Side-chain replacements in a nanobody against a Rhodococcus colicin D immunity domain protein

An acidic surface is awkward to cover: its carboxylates are well solvated, and a binder that displaces their water must offer polar partners in return. This site on a colicin D immunity protein domain-containing protein from Rhodococcus posed that problem, with aspartates and glutamates set among nonpolar groups on helices and adjoining loops. Every structure and binding outcome described here was predicted by computation, not measured.

Target sequence: MSAIGRAAEQALIFIPTIEAFVDGRNNADVFEKAYLRLVKRTPGILEREVSEIVNGLFGDVDAYVAEDRLRGDDDLDAGQLLTCATAALVKLRQLSRDG

Starting nanobody (VHH) sequence: AVQLQASGGGFVQPGGSLRLSCAASGFTFSNYSMGWFRQAPGKEREFVSAIMKKDGFTYYADSVKGRFTISRDNSKNTVYLQMNSLRAEDTATYYCARLYLGFFRNPLDVSTASVWGQGTQVTVSS

Predicted complex (target, then binder):
């Protein structure tokens, strides 16, 4: 299987969890926990294209702070996290179609 | 003032071990993800390892995975890098850094480092 085919298969691993948040089926707090769990349990080495998207979104989840009074200037609120997740989903969908 | 002070470097033979420490001051340490980077003479600074503030997730460069372990102690405002099975190619100045994440910044990129410590030299030679 080509690197492009592997990246497409890997992208499909992450899409359902991200879609659930982007589509409004899960809120940001549910998405945070689901995404952290998914990244932790996904074995193997991701292709570069997938890994860059996954790690970027993980950084966004790490910066997300639910409570306004605890959120610093560099932290993300739920709306900002949604913007980041939407961008990641678009990129992952593109990778899944390229394979 | 935000300060990061790396220490624990030294001379070691191949196969040896070193433990680096990075003491932080001037900010709320537990609110930040931290990383280790290194720079060999004539090369660009490169990612080695990161430890996230949430759940203590860790990342490693492929070249060090299985040999290096990053950890943190929030009560001591300190991040550590345990380096085992050292090789000549690990020779470099090692830097700790505070990471600036969010808005799709990749925790493994040098560009995410917002504050750098002074380096500590690690030399692996026979």
């Amino acid at each position: 299987m080509s690197a492009i085919g592997r990246a497409a298969e890997q992208a499909l691993i992450f899409i359902p969890t991200i879609e659930a948040f982007v589509d409004g089926r899960n809120n940001a707090d549910v998405f945070e926990k689901a995404y952290l769990r998914l990244v932790k349990r996904t074995p193997g080495i991701l292709e570069r294209e997938v890994s860059e998207i996954v790690n970027g979104l993980f950084g966004d989840v790490d910066a997300y702070v639910a409570e306004d009074r605890l959120r610093g200037d560099d932290d993300l609120d739920a709306g900002q996290l949604l913007t980041c997740a939407t961008a990641a989903l678009v990129k992952l969908r593109q990778l899944s179609r390229d394979g | 003032a935000v300060q990061l002070q790396a220490s624990g470097g030294g001379f070691v033979q191949p196969g040896g071990s070193l433990r680096l420490s990075c003491a932080a001051s001037g900010f709320t340490f537990s609110n930040y993800s931290m990383g280790w980077f290194r720079q060999a003479p004539g090369k660009e600074r490169e990612f080695v390892s990161a430890i996230m503030k949430k759940d203590g997730f860790t990342y490693y460069a492929d070249s060090v995975k299985g040999r290096f372990t990053i950890s943190r102690d929030n009560s001591k405002n300190t991040v550590y890098l345990q380096m085992n099975s050292l090789r000549a190619e690990d020779t470099a100045t090692y830097y700790c850094a505070r990471l600036y994440l969010g808005f799709f910044r990749n925790p493994l990129d040098v560009s995410t480092a917002s504050v750098w410590g002074q380096g500590t030299q690690v030399t692996v030679s026979s």

Numbering is sequential along each chain and follows no antibody scheme. Each step made one replacement in the parent, the best design up to that point, and was compared with it.

The first step was Ser33→Ala in CDR1, where the serine had hydrogen-bonded to target Asp62. Computed binding went up, and the variant became the parent. The alanine only grazed Asp62, but hydrogen bonds appeared from binder Tyr32 to target Asp74 and from the binder's Lys53 backbone to target Asp62. Removing the hydroxyl may have let these neighbours settle into better positions.

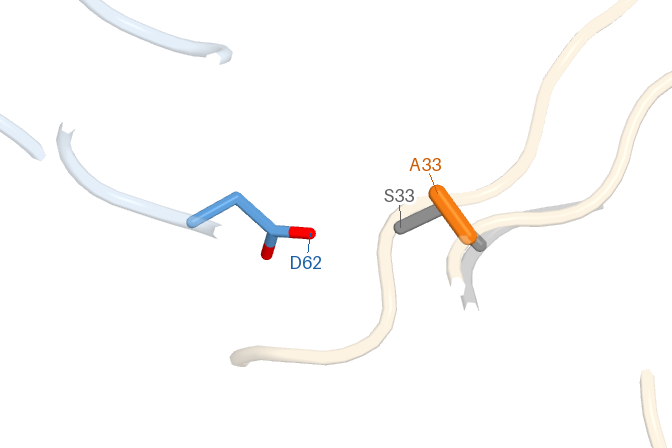
Ser33→Ala beside target Asp62, with the old side chain gray, the new one orange and the target blue. Only one of the repeated predictions is pictured each time, with dashes for its possible hydrogen bonds; the text counts only contacts that most of the models share.

Tyr59→Trp changed a CDR2 residue that lay against target Asn55 and Phe58. Computed binding went down, so the tyrosine stayed. Tryptophan touched the same pair, and binder Leu101 gained contact with target Asp62, so the contacts did not explain the loss.

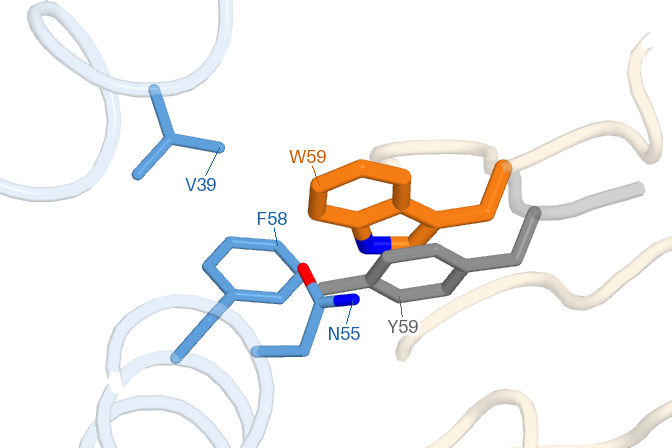
Tyr59→Trp with target Val39, Asn55 and Phe58.

In the same loop, Lys54→Trp replaced a lysine that formed a salt bridge with target Glu32 and hydrogen bonds to the backbone of target Val61 and Tyr64, while its own backbone bonded to target Asp62. Computed binding fell sharply, and the parent was kept. The variant could not be placed reliably on the target. A bulky ring probably could not stand in for a slender chain whose charged tip served several acceptors at once.

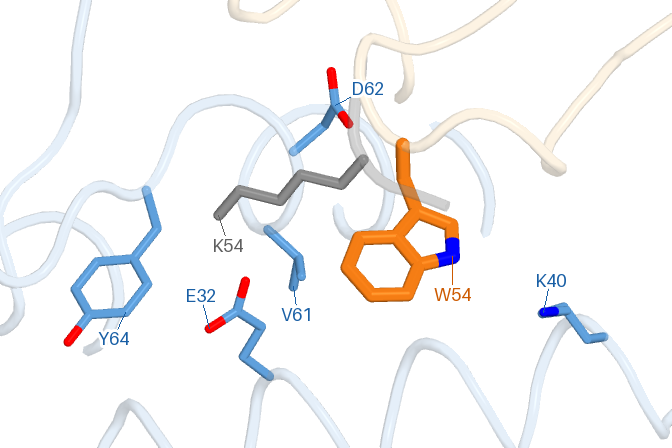
Lys54→Trp laid onto the parent's pose, with target Glu32, Val61, Asp62 and Tyr64.

Tyr100→Arg altered a CDR3 residue that rested on target Asp74. This raised computed binding and was carried forward. Arginine kept the contact and added a salt bridge to Asp74, while binder Leu101 picked up target Asp62. A flexible, nonaromatic side chain may have suited this spot better than the ring, although this step alone could not separate shape from charge.

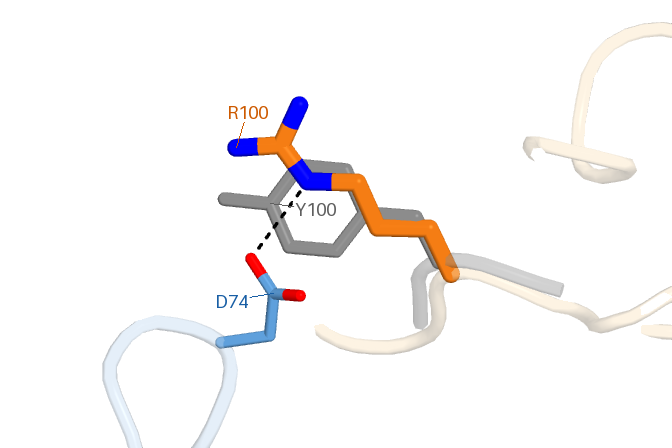
Tyr100→Arg beside target Asp74.

Next came Lys53→Met in CDR2. The lysine had formed a salt bridge with target Asp75 and had met target Asp62 through both packing and a backbone hydrogen bond. Computed binding dropped, and the lysine was retained. Methionine preserved both interactions with Asp62, which made the missing charge pair the likely cost.

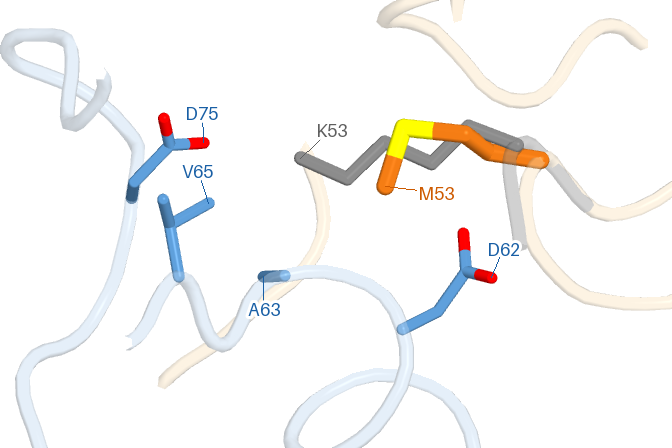
Lys53→Met with target Asp62, Ala63, Val65 and Asp75.

Its neighbour, which leaned on target Asp62, was changed by Met52→Pro. Computed binding went down steeply, leaving the parent in place. Proline touched target Phe58 and Asp62, and binder Tyr59 gained a hydrogen bond to the backbone of target Asn55. Those contacts gave no reason for the fall, but proline's constrained backbone may have strained the start of CDR2.

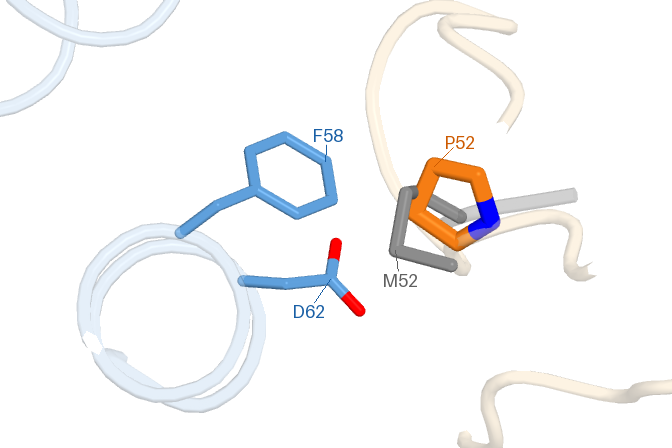
Met52→Pro with target Phe58 and Asp62.

Tyr59→Gln exchanged the ring lying on target Asn55 and Phe58 for an amide. The result was lower computed binding, and the replacement was set aside. Glutamine reached only Phe58. Among several shifts elsewhere, binder Leu108 gained contact with target Asn55, and binder Asp55 lost its salt bridge to target Lys40. Since tryptophan had also done worse, tyrosine's particular size and shape seemed to suit this position.

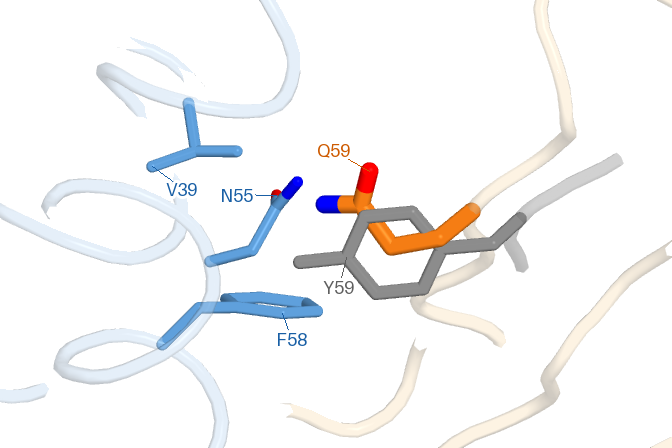
Tyr59→Gln with target Val39, Asn55 and Phe58.

In CDR3, Gly102→Tyr added a side chain where glycine had lightly brushed target Gly59, Asp60, Ala63 and Leu76. Computed binding went far down, and glycine remained. No dependable arrangement of the complex emerged. The loop probably ran too close to the target to admit a ring, or needed a backbone shape that favored glycine.

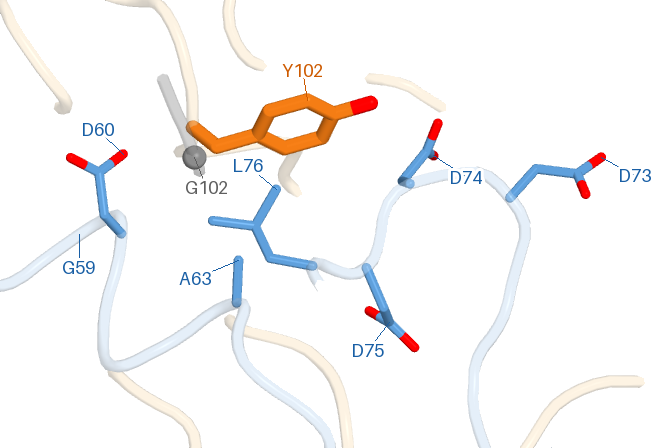
Gly102→Tyr with target Gly59, Asp60, Ala63 and Leu76.

Lys54→Tyr put a phenol in place of the amine that linked target Glu32 with the backbone of target Val61 and Tyr64. A large drop in computed binding followed, and the parent stood. As with tryptophan, the variant's position on the target was uncertain. A hydroxyl can donate a hydrogen bond, but it apparently could not replace lysine's charge and multiple donors.

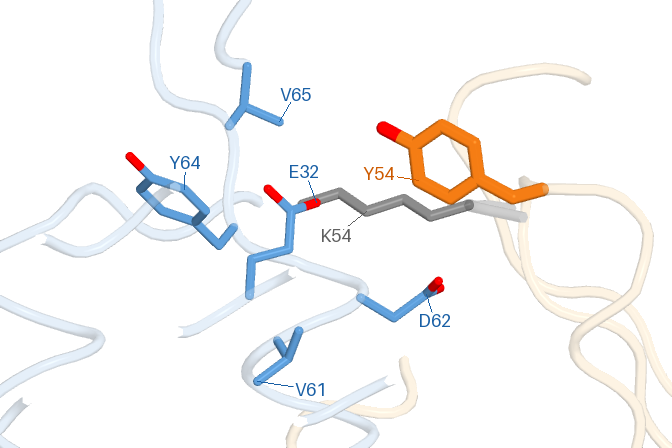
Lys54→Tyr laid onto the parent's pose, with target Glu32, Val61, Asp62 and Tyr64.

Arg100→Leu replaced the arginine that touched target Asp74 and paired with its charge. Computed binding was essentially unchanged, and the parent kept arginine. Leucine still lay against Asp74 without a salt bridge. This suggested that the earlier gain at this position owed more to removing tyrosine than to adding a positive charge.

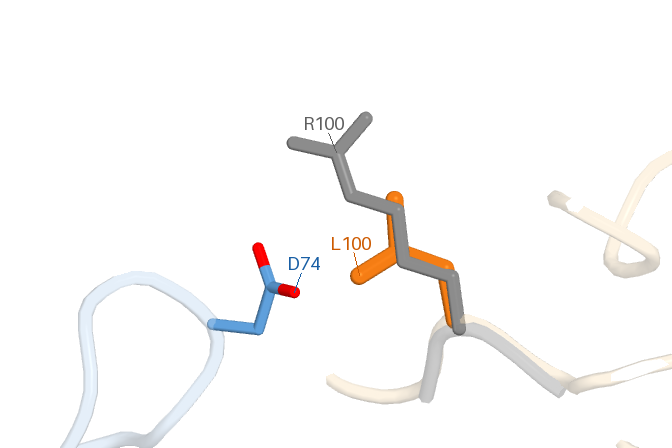
Arg100→Leu beside target Asp74.

Met52→Arg introduced a positive charge where methionine had contacted target Asp62. It sent computed binding sharply down and was not kept. The prediction gave no trustworthy pose. Despite the nearby acids, the space beside target Phe58 may have been too tight or too nonpolar for a guanidinium group.

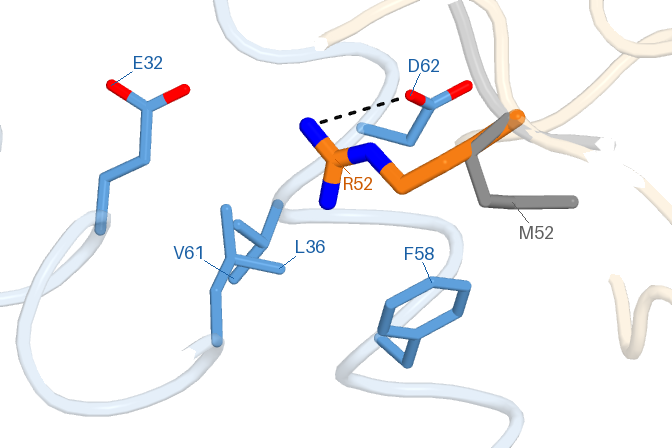
Met52→Arg with target Glu32, Leu36, Phe58 and Asp62.

Phe104→Gly removed a CDR3 ring that sat against target Gly56 and Ala88, at a residue whose backbone hydrogen-bonded to target Asp60. Computed binding went up by a large margin, and this variant became the parent. Glycine kept only the backbone bond, so no new contact accounted for the gain. The ring may have been crowded against the target's helices, or glycine may have let the loop make that bond with less strain.

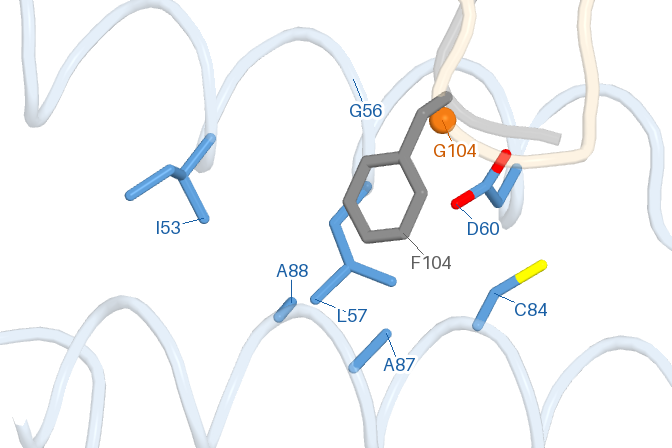
Phe104→Gly with target Gly56, Leu57, Asp60 and Ala88.

At the base of CDR3, Arg98→His changed a residue in only marginal contact with target Asp74. Computed binding declined, so arginine stayed. Histidine made no persistent contact with the target. Arginine may have supported the loop or supplied a longer-range attraction to the acidic surface.

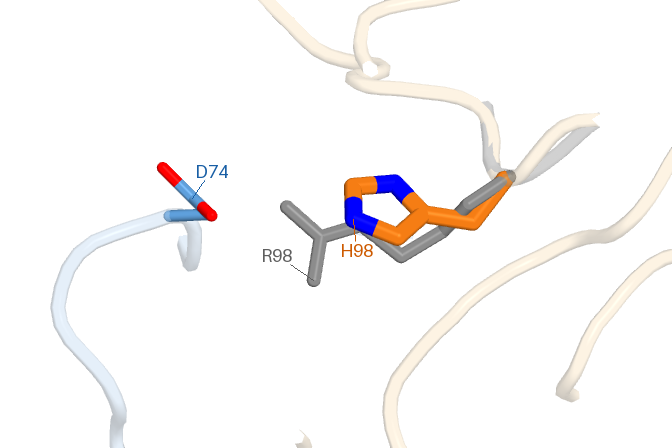
Arg98→His near target Asp74.

Leu108→Ala shortened a CDR3 side chain that just reached target Asn55. Computed binding fell a long way, and leucine was retained. Alanine had no lasting target contact, and binder Tyr32 lost both its hydrogen bond and its packing with target Asp74. That effect on another loop suggested that leucine helped hold the binding surface in shape.

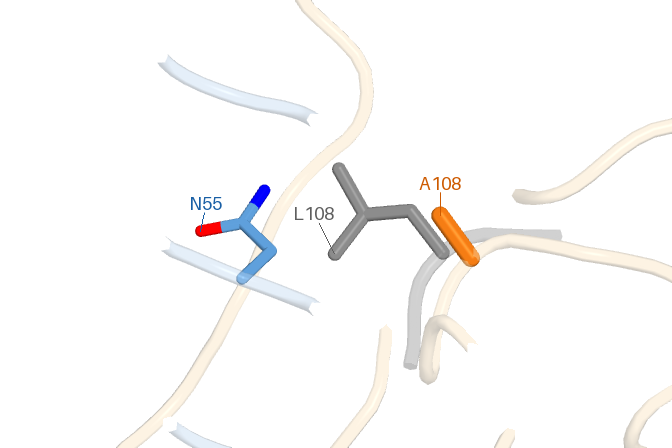
Leu108→Ala near target Asn55.

Phe57→Met replaced the CDR2 ring that nestled against target Val39, Lys40 and Phe58. With methionine, computed binding went down, and the parent was unchanged. The same target residues were touched, but packing was lost between binder Tyr32 and target Asp74 and between binder Lys54 and target Glu32. The rigid ring probably seated the nanobody better than a flexible chain did.

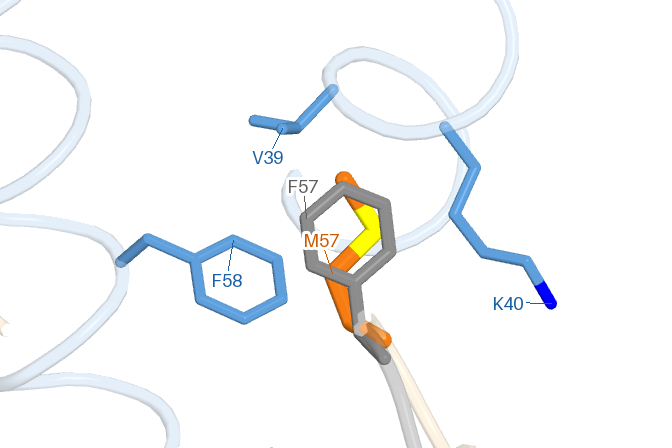
Phe57→Met with target Val39, Lys40 and Phe58.

Asn106→Phe enlarged a CDR3 residue that skimmed target Glu52, Asn55 and Gly56. Computed binding dropped greatly, and asparagine stayed. The ring pressed against Asn55 and Gly56, but binder Pro107 lost contact with target Asn55, and binder Tyr32 came away from target Asp74. The added bulk may have made its own contacts by tilting the rest of the interface.

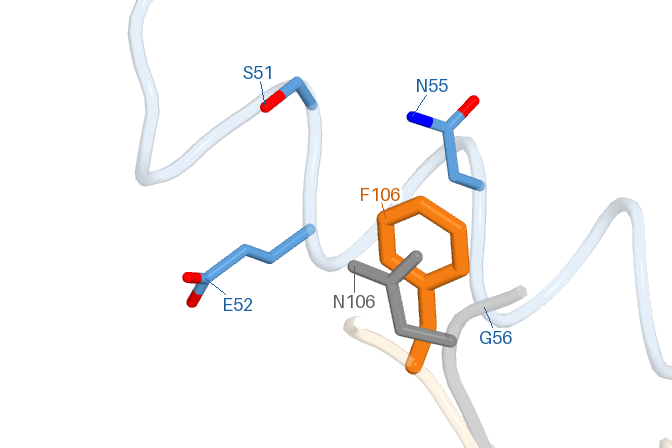
Asn106→Phe with target Ser51, Glu52, Asn55 and Gly56.

The best design of the series carried Ser33→Ala, Tyr100→Arg and Phe104→Gly. Its computed binding was far above that of the start, and its interface was predicted with confidence.

Final sequence: AVQLQASGGGFVQPGGSLRLSCAASGFTFSNYAMGWFRQAPGKEREFVSAIMKKDGFTYYADSVKGRFTISRDNSKNTVYLQMNSLRAEDTATYYCARLRLGFGRNPLDVSTASVWGQGTQVTVSS

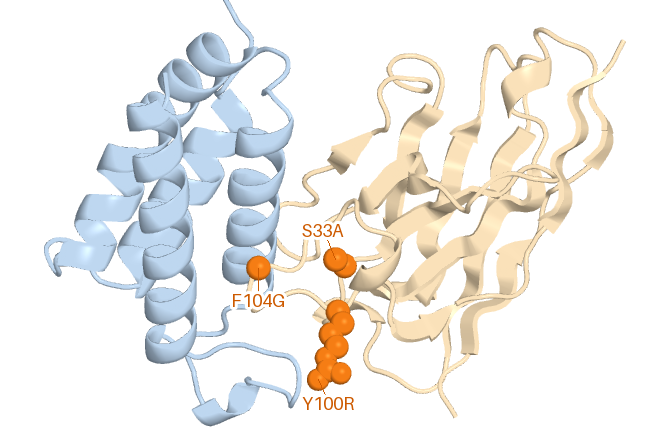
The whole final complex, with the target pale blue, the binder pale orange and the side chains that differ from the start as orange spheres.

Overall, the predictions favored precisely placed charges in CDR2. Binder Lys54 engaged target Glu32 and the nearby backbone, and binder Lys53 paired with target Asp75. Binder Asp55 also paired with target Lys40, though it was never varied. Around target Phe58, the binder's Met52, Phe57 and Tyr59 supplied nonpolar and aromatic packing that none of the tested alternatives matched.

Elsewhere in the binder, the predictions favored alanine at 33, with Tyr32 bonded to target Asp74, and either arginine or leucine over tyrosine at 100. CDR3 did best with glycine at 102 and 104, the backbone of Phe103 and Gly104 meeting target Asp60, and Leu101, Phe103 and Pro107 providing the packing. Binder Arg98, Asn106 and Leu108 were worth keeping despite their faint contacts. The changes predicted to cost most were aromatic rings at 54, 102, 104 or 106, proline or arginine at 52, and trimming Leu108 to alanine.